# Mutating a minibinder against a Bacteroidota thiol-disulfide isomerase

The target is a thiol-disulfide isomerase from Bacteroidota, or possibly one domain of it.

Target sequence: MKLLSIFFLSFFLSGNTWVLDINQAESVAKENHKYILINFSGSDWCGPCIRTHKEIFEKEAFENYADKNLVLVRADFPRLKKNQLPTEQLKKNNELAVKYNPEGDFPLTVLTDEDGKVIKEWKGFPNCSSEDFVKQVTDAIR

Starting binder: LRETLEELRRAMRELRRQKARVRRAMAAGSSRRLRMMYETLQAPMVTVFELMVEVNYQRHQEALRNGGPPHQ

Backbone model:
């Protein structure tokens, strides 16, 4: 129920929202003067992708920074049948990857401005702490 | 994996052929063909990317069979 969801949101807003549509993300970024972070992942087969989410994106340092400064975009490519995305979503993910991940890197994390212009890329696990990752983002934006 | 790499090579050859078609269309000087050129390249580029995903997945599966996944 909406009222119950609103009440519990104050205690369960520890995770960030990952947008699935780049056009929506650009609109939100322009309206709120945020940068865009795009992550290409294989959530049910890519160990370094899973590690990146656990050690960087799910840590408080990144979550707090991203809530104020980033629009987060997820482009997932699951391989298990039970995790299969809707055909339209996979088409969006493929089209996004043709633009930003033409070499097929997994994971790939891409920082863009609000117009989708690339500022910085991380190929593979960033091999740093969540705090250090945030510093790399802030340094690249400066 | 070998079969998927062969499919990837074939897909890359097809992409090269489509790029050549785009190049010839540009030489013909039609402004309407600019949008057609982008649409022409989307399908073969997506095919190449999907095969790259499959190669990455198969390499991951191969690593599991040969000694379990690396932690890195």
């Amino acid at each position: 129920m909406k009222l119950l969801s609103i009440f519990f949101l104050s205690f369960f807003l520890s995770g960030n929202t990952w947008v699935l549509d780049i056009n929506q993300a650009e609109s939100v970024a322009k309206e709120n003067h945020k940068y865009i972070l795009i992550n290409f992942s294989g959530s049910d087969w890519c160990g370094p992708c899973i590690r990146t989410h656990k050690e960087i994106f799910e840590k408080e340092a990144f979550e707090n920074y991203a809530d104020k400064n980033l629009v987060l975009v997820r482009a997932d490519f699951p391989r298990l049948k039970k995790n299969q995305l809707p055909t339209e979503q996979l088409k969006k993910n493929n089209e996004l990857a043709v633009k930003y991940n033409p070499e097929g890197d997994f994971p790939l994390t891409v920082l863009t401005d609000e117009d989708g212009k690339v500022i910085k890329e991380w190929k593979g696990f960033p091999n740093c702490s969540s705090e250090d990752f945030v510093k790399q983002v802030t340094d690249a934006i400066r | 994996l070998r079969e998927t790499l062969e499919e990837l090579r074939r897909a890359m050859r097809e992409l090269r052929r489509q790029k050549a078609r785009v190049r010839r269309a540009m030489a013909a000087g039609s402004s309407r063909r600019l949008r057609m050129m982008y649409e022409t390249l989307q399908a073969p580029m997506v095919t190449v990317f999907e095969l790259m995903v499959e190669v990455n997945y198969q390499r991951h599966q191969e690593a599991l069979r040969n000694g379990g996944p690396p932690h890195q």

All structures and binding effects here are computed predictions, and none has been tested by experiment.

## Round 1: Phe49Tyr and Tyr57Gln

Q: On binder helix 2, Phe49 packs against the target's Phe77, Ala97, Asn101, Gly104 and Phe106, and Tyr57 against its Trp45 and Arg79. What do Phe49Tyr and Tyr57Gln do?

A: Predicted binding is greatly reduced, with no reliable pose. A hydroxyl may fit poorly in the largely nonpolar site around position 49, though either mutation could be responsible. The starting design remains the parent sequence.

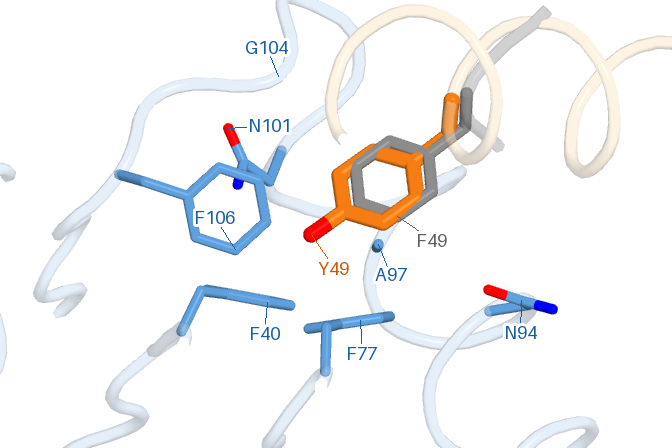
Phe49Tyr overlaid on the earlier pose near target Phe77, Ala97 and Phe106, with the old side chain gray, the new one orange and target residues blue. These views use one predicted model apiece and draw its polar contacts as dashes; only those that persist from model to model count as bonds in the text.

## Round 2: Glu54Lys and Tyr57His

Q: Binder Glu54 forms a salt bridge with target Arg79, which Tyr57 also touches. How do Glu54Lys and Tyr57His fare?

A: The variant is predicted to bind far more weakly and cannot be placed confidently. Lysine would put a positive charge beside Arg79, a plausible cause, although histidine may contribute. Neither is kept.

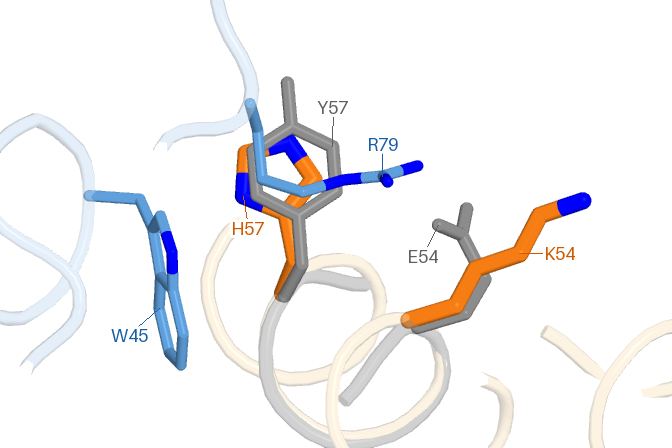
Glu54Lys and Tyr57His overlaid on the earlier pose, with target Trp45 and Arg79.

## Round 3: Glu50Asp

Q: Glu50, on binder helix 2, hydrogen-bonds to Asn94 on a target helix. What follows from Glu50Asp?

A: Predicted binding is sharply reduced, and the pose becomes uncertain. Aspartate keeps the charge but is one carbon shorter and less favorable in a helix, so reach or helix stability may suffer. Glu50 stays.

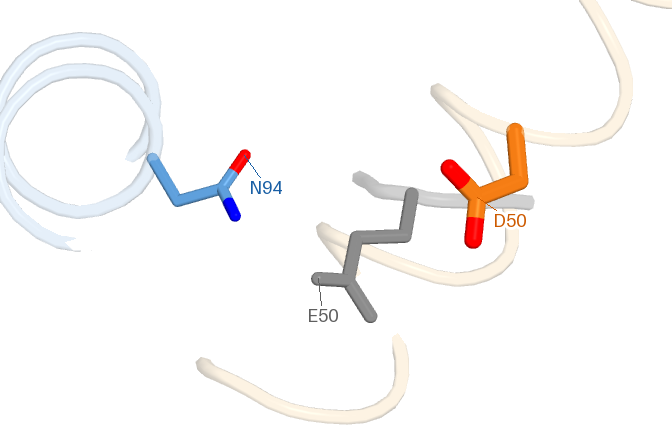
Glu50Asp with target Asn94.

## Round 4: Tyr57Trp and His60Ile

Q: Binder Tyr57 and His60 both lean on the target's loop residue Trp45, and His60 hydrogen-bonds to its backbone. What about Tyr57Trp with His60Ile?

A: This pair is predicted to bind more weakly, without a dependable pose. Tryptophan may be too bulky, or branched isoleucine may lie against Trp45 less well than a flat ring. Both are discarded.

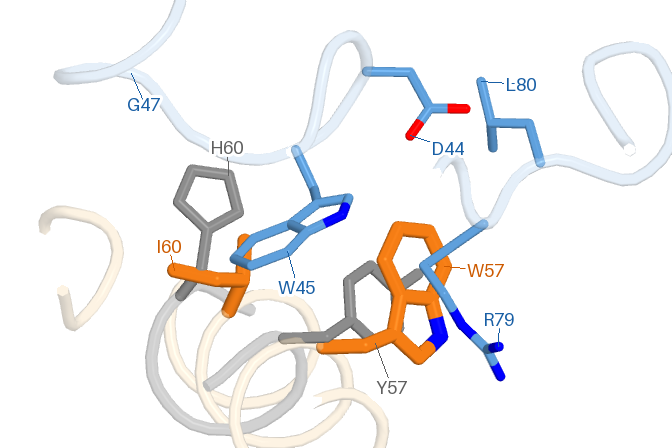
Tyr57Trp and His60Ile near target Trp45, Gly47 and Arg79.

## Round 5: Phe49Met

Q: The binder's Phe49 ring touches target Phe77 and Phe106. What happens with Phe49Met alone?

A: Predicted binding is greatly reduced, and no convincing pose emerges. Methionine is also hydrophobic, which suggests that this site needs the shape of a rigid, flat ring as well. Phe49 stays.

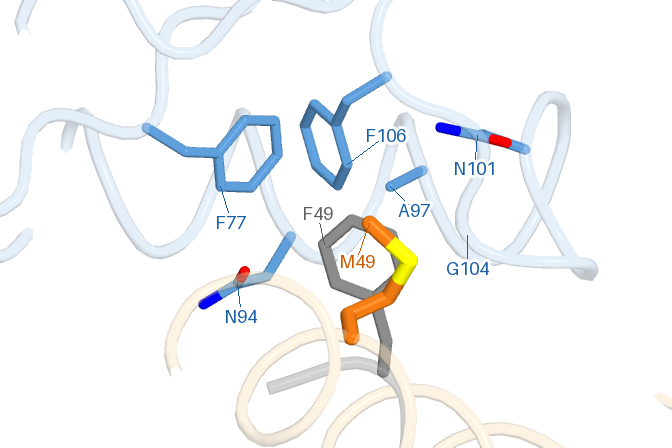
Phe49Met among target Phe77, Ala97, Asn101 and Phe106.

## Round 6: Asn56Asp

Q: Asn56, on binder helix 2, rests on target Trp45 and hydrogen-bonds to the backbone of Gly104. What is the effect of Asn56Asp?

A: The mutant is predicted to bind much more weakly, with no trustworthy pose. Aspartate is similar in size but cannot donate a hydrogen bond, and it probably brings unwelcome charge near the target's acidic Glu103 and Asp105. It is rejected.

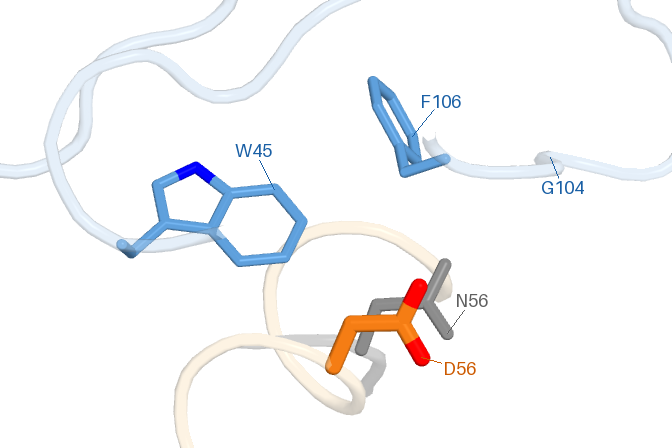
Asn56Asp with target Trp45, Gly104 and Phe106.

## Round 7: Glu54Ile and Asn56Gly

Q: Binder Glu54 pairs with target Arg79, while Asn56 contacts Trp45 and Gly104. Where do Glu54Ile and Asn56Gly lead?

A: Predicted binding is heavily reduced, leaving the pose unresolved. Neither new residue can make its predecessor's polar interaction, and glycine may loosen the helix. Their shares cannot be separated, and both are dropped.

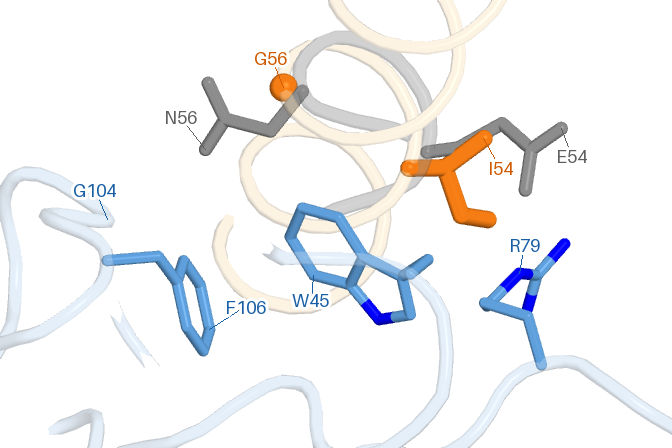
Glu54Ile and Asn56Gly overlaid on the earlier pose, with target Trp45, Arg79, Gly104 and Phe106.

## Round 8: His60Phe

Q: His60, on binder helix 2, touches target Trp45 and hydrogen-bonds to its backbone. How does His60Phe compare?

A: Predicted binding is improved. Phe60 gives up the hydrogen bond but packs against Cys46 and Pro48 as well as Trp45. A broader nonpolar ring seems to cover this patch well enough to repay the loss. This variant becomes the parent sequence.

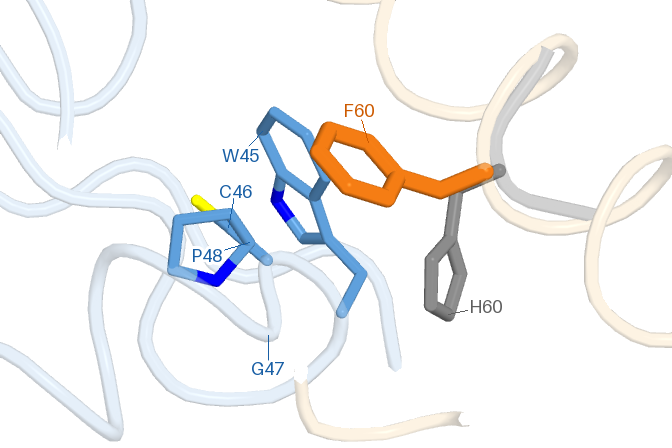
His60Phe with target Trp45, Cys46, Gly47 and Pro48.

## Round 9: Glu50Met and Pro70His

Q: Binder Glu50 hydrogen-bonds to target Asn94, whereas Pro70 sits in a binder loop without lasting target contact. What comes of Glu50Met and Pro70His?

A: The variant is predicted to bind more weakly. Met50 only grazes Asn94, His70 makes no stable contact, and Phe60 loses its packing on Cys46 and Pro48. Losing the hydrogen bond may let the helix shift, though the mutations are not tested separately. The parent sequence stands.

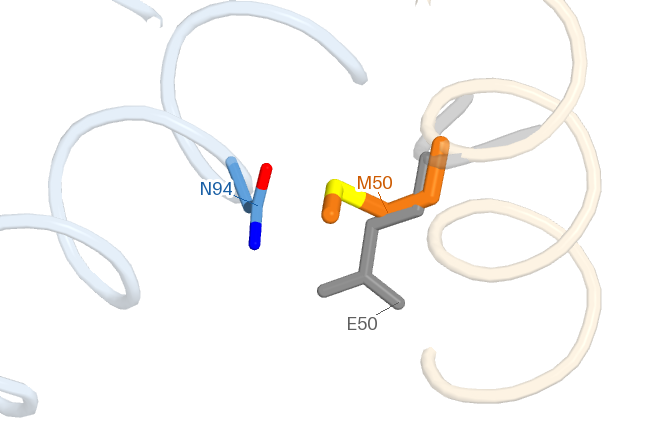
Glu50Met with target Asn94.

## Round 10: Gln42Asn

Q: Gln42, on binder helix 2, only brushes target Glu95 and Val98. Does Gln42Asn matter?

A: Predicted binding is essentially unchanged. Asn42 brushes the same residues, so amide length seems unimportant at this edge of the interface. Gln42 is retained.

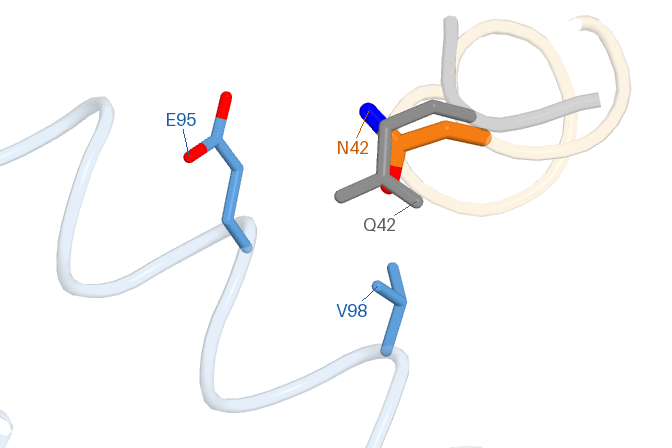
Gln42Asn with target Glu95 and Val98.

## Round 11: Ala11Ile and Pro70His

Q: Neither Ala11 on binder helix 1 nor Pro70 in the loop touches the target consistently. What do Ala11Ile and Pro70His do?

A: This variant is predicted to bind far more tightly. Neither new residue makes stable target contact, but binder Arg9 now packs against target Glu103, forms a salt bridge with it and hydrogen-bonds to its backbone. The effect looks indirect, perhaps a repositioning of helix 1, and neither mutation can be credited alone. Both enter the parent sequence, joining Phe60.

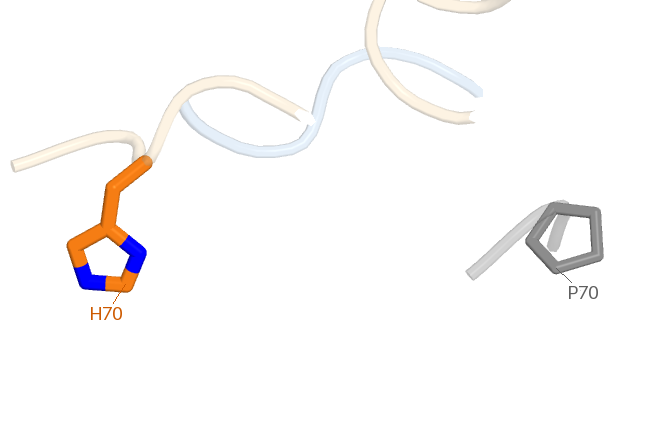
Pro70His, with the old binder overlaid on the new pose and no target residue close enough to draw.

## Round 12: Gln72Tyr

Q: Gln72, the binder's last residue, has no persistent target contact. What does Gln72Tyr change?

A: Predicted binding is about the same. Tyr72 packs against target Pro48, but holding a flexible tail in place may cost as much as the contact earns. It is not adopted.

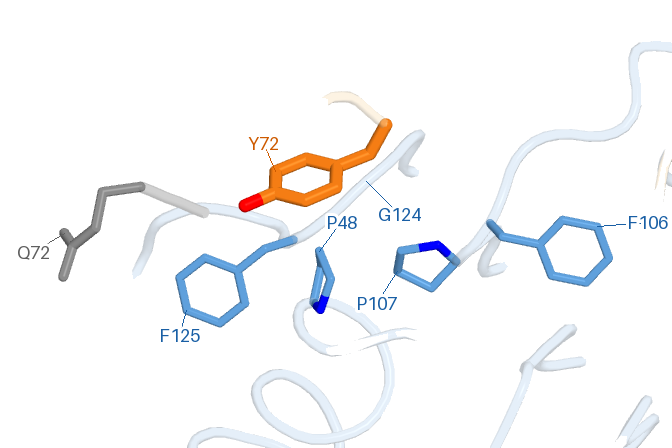
Gln72Tyr near target Pro48, Phe106 and Phe125, with the old binder overlaid on the new pose.

## Round 13: Leu5Met

Q: Leu5, on binder helix 1, lightly touches target Glu103. How does Leu5Met fare?

A: The swap leaves predicted binding practically unchanged. Met5 skims Glu103 and Gly104, while binder Glu50 loses its packing against Asn94. These contacts are probably too marginal to matter, and Leu5 stays.

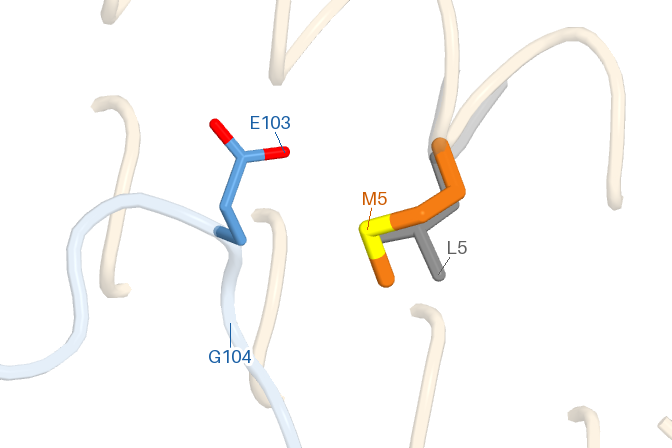
Leu5Met with target Glu103 and Gly104.

## Round 14: Met52Thr

Q: Met52, on binder helix 2, lies against the target loop at Pro102, Glu103 and Gly104. What follows from Met52Thr?

A: Predicted binding is roughly unchanged. The shorter threonine loses Pro102 and only just reaches the other two, suggesting that neighboring binder residues hold this loop adequately. Met52 remains.

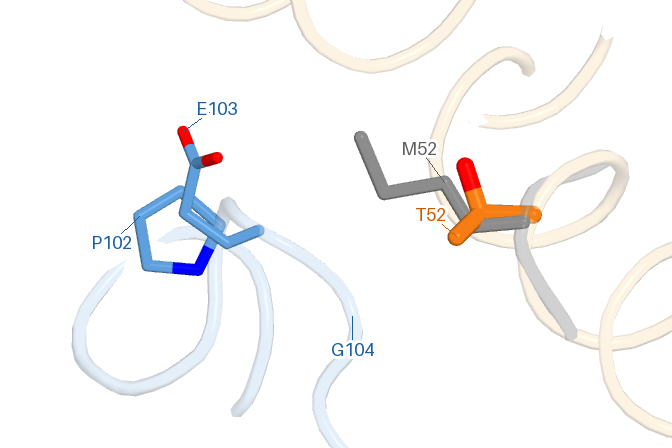
Met52Thr with target Pro102, Glu103 and Gly104.

## Round 15: Phe49Asp and Glu54Lys

Q: Binder Phe49 now packs against target Phe77, Ala97, Asn101 and Phe106, and Glu54 still pairs with Arg79. What happens with Phe49Asp and Glu54Lys?

A: Predicted binding is greatly reduced, and no pose is credible. Aspartate would put charge in a largely nonpolar site, and lysine would face a like charge. Either could explain the result, and neither is kept.

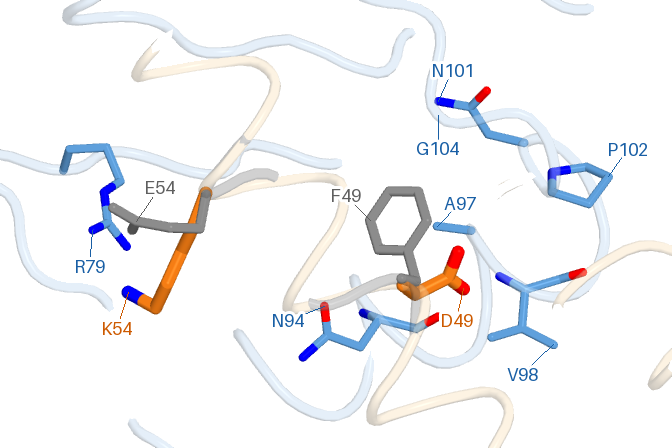
Phe49Asp and Glu54Lys overlaid on the earlier pose, near target Arg79, Ala97 and Asn101.

## Round 16: Arg16Glu and Tyr57Val

Q: Arg16, on binder helix 1, hydrogen-bonds to the backbone of target Val98 and touches Pro102, while Tyr57 rests on Trp45 and Arg79. What about Arg16Glu with Tyr57Val?

A: Overall, predicted binding is about unchanged. Glu16 loses the hydrogen bond but still touches Pro102, and Val57 keeps both of tyrosine's partners. Unless the effects offset each other, neither that bond nor a ring at 57 is essential. The parent sequence is retained.

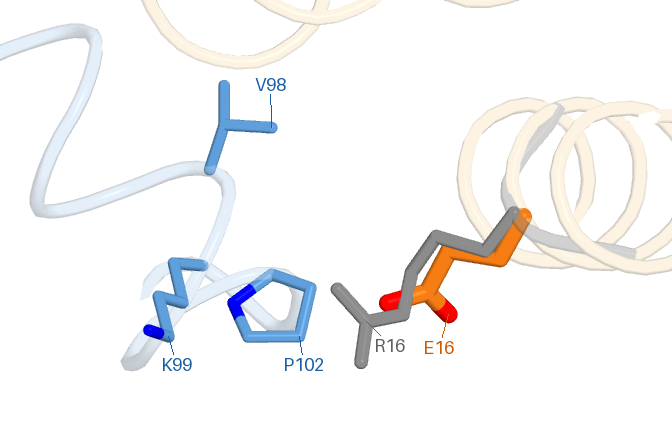
Arg16Glu with target Val98, Lys99 and Pro102.

## Round 17: Arg13Phe

Q: Arg13, on binder helix 1, forms a salt bridge with target Glu103. What does Arg13Phe do?

A: Predicted binding is again essentially unchanged. Phe13 makes no lasting contact, and binder Arg9 also loses its salt bridge with Glu103. These charge pairs may be exposed to water and so contribute little. Arg13 stays.

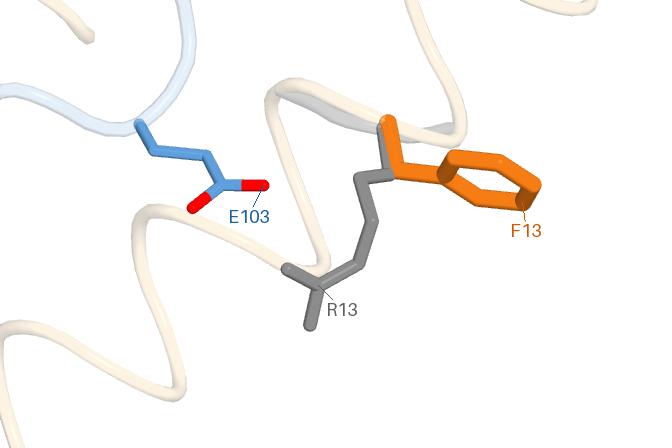
Arg13Phe with target Glu103.

## The resulting design

The best design comes from round 11 and carries Ala11Ile, His60Phe and Pro70His. It is predicted to bind far more tightly than the starting design, with a confidently modeled interface.

Final binder: LRETLEELRRIMRELRRQKARVRRAMAAGSSRRLRMMYETLQAPMVTVFELMVEVNYQRFQEALRNGGPHHQ

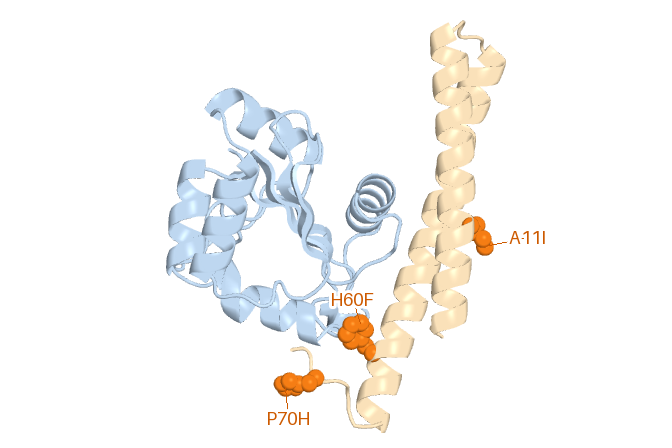
The whole final complex, with the target pale blue, the binder pale orange and side chains that differ from the start as orange spheres.

## What this target wants

The predictions favor an interface carried by binder helix 2. Position 49 prefers phenylalanine against target Phe77 and Phe106, and position 60 benefits from phenylalanine over Trp45, Cys46 and Pro48. The nonpolar Met45, Val46 and Val53 add packing but are never varied.

Among polar binder residues, the models favor Glu50 for target Asn94 and Asn56 for the Gly104 backbone. Glu54 opposite Arg79 also looks worth keeping, although it is only ever changed alongside another residue. Position 57 accepts tyrosine or, in the one pairing tried, valine.

Binder helix 1 adds contacts to the target's Pro102 and Glu103, and the predictions favor Ile11 with His70, apparently for indirect reasons. The salt bridges to Glu103 look dispensable, and binder positions 5, 13, 16, 42, 52 and 72 tolerate the substitutions tried.

The predictions argue against replacing the ring at 49, shortening Glu50 or making it nonpolar, placing a negative charge at 56, or facing target Arg79 with lysine.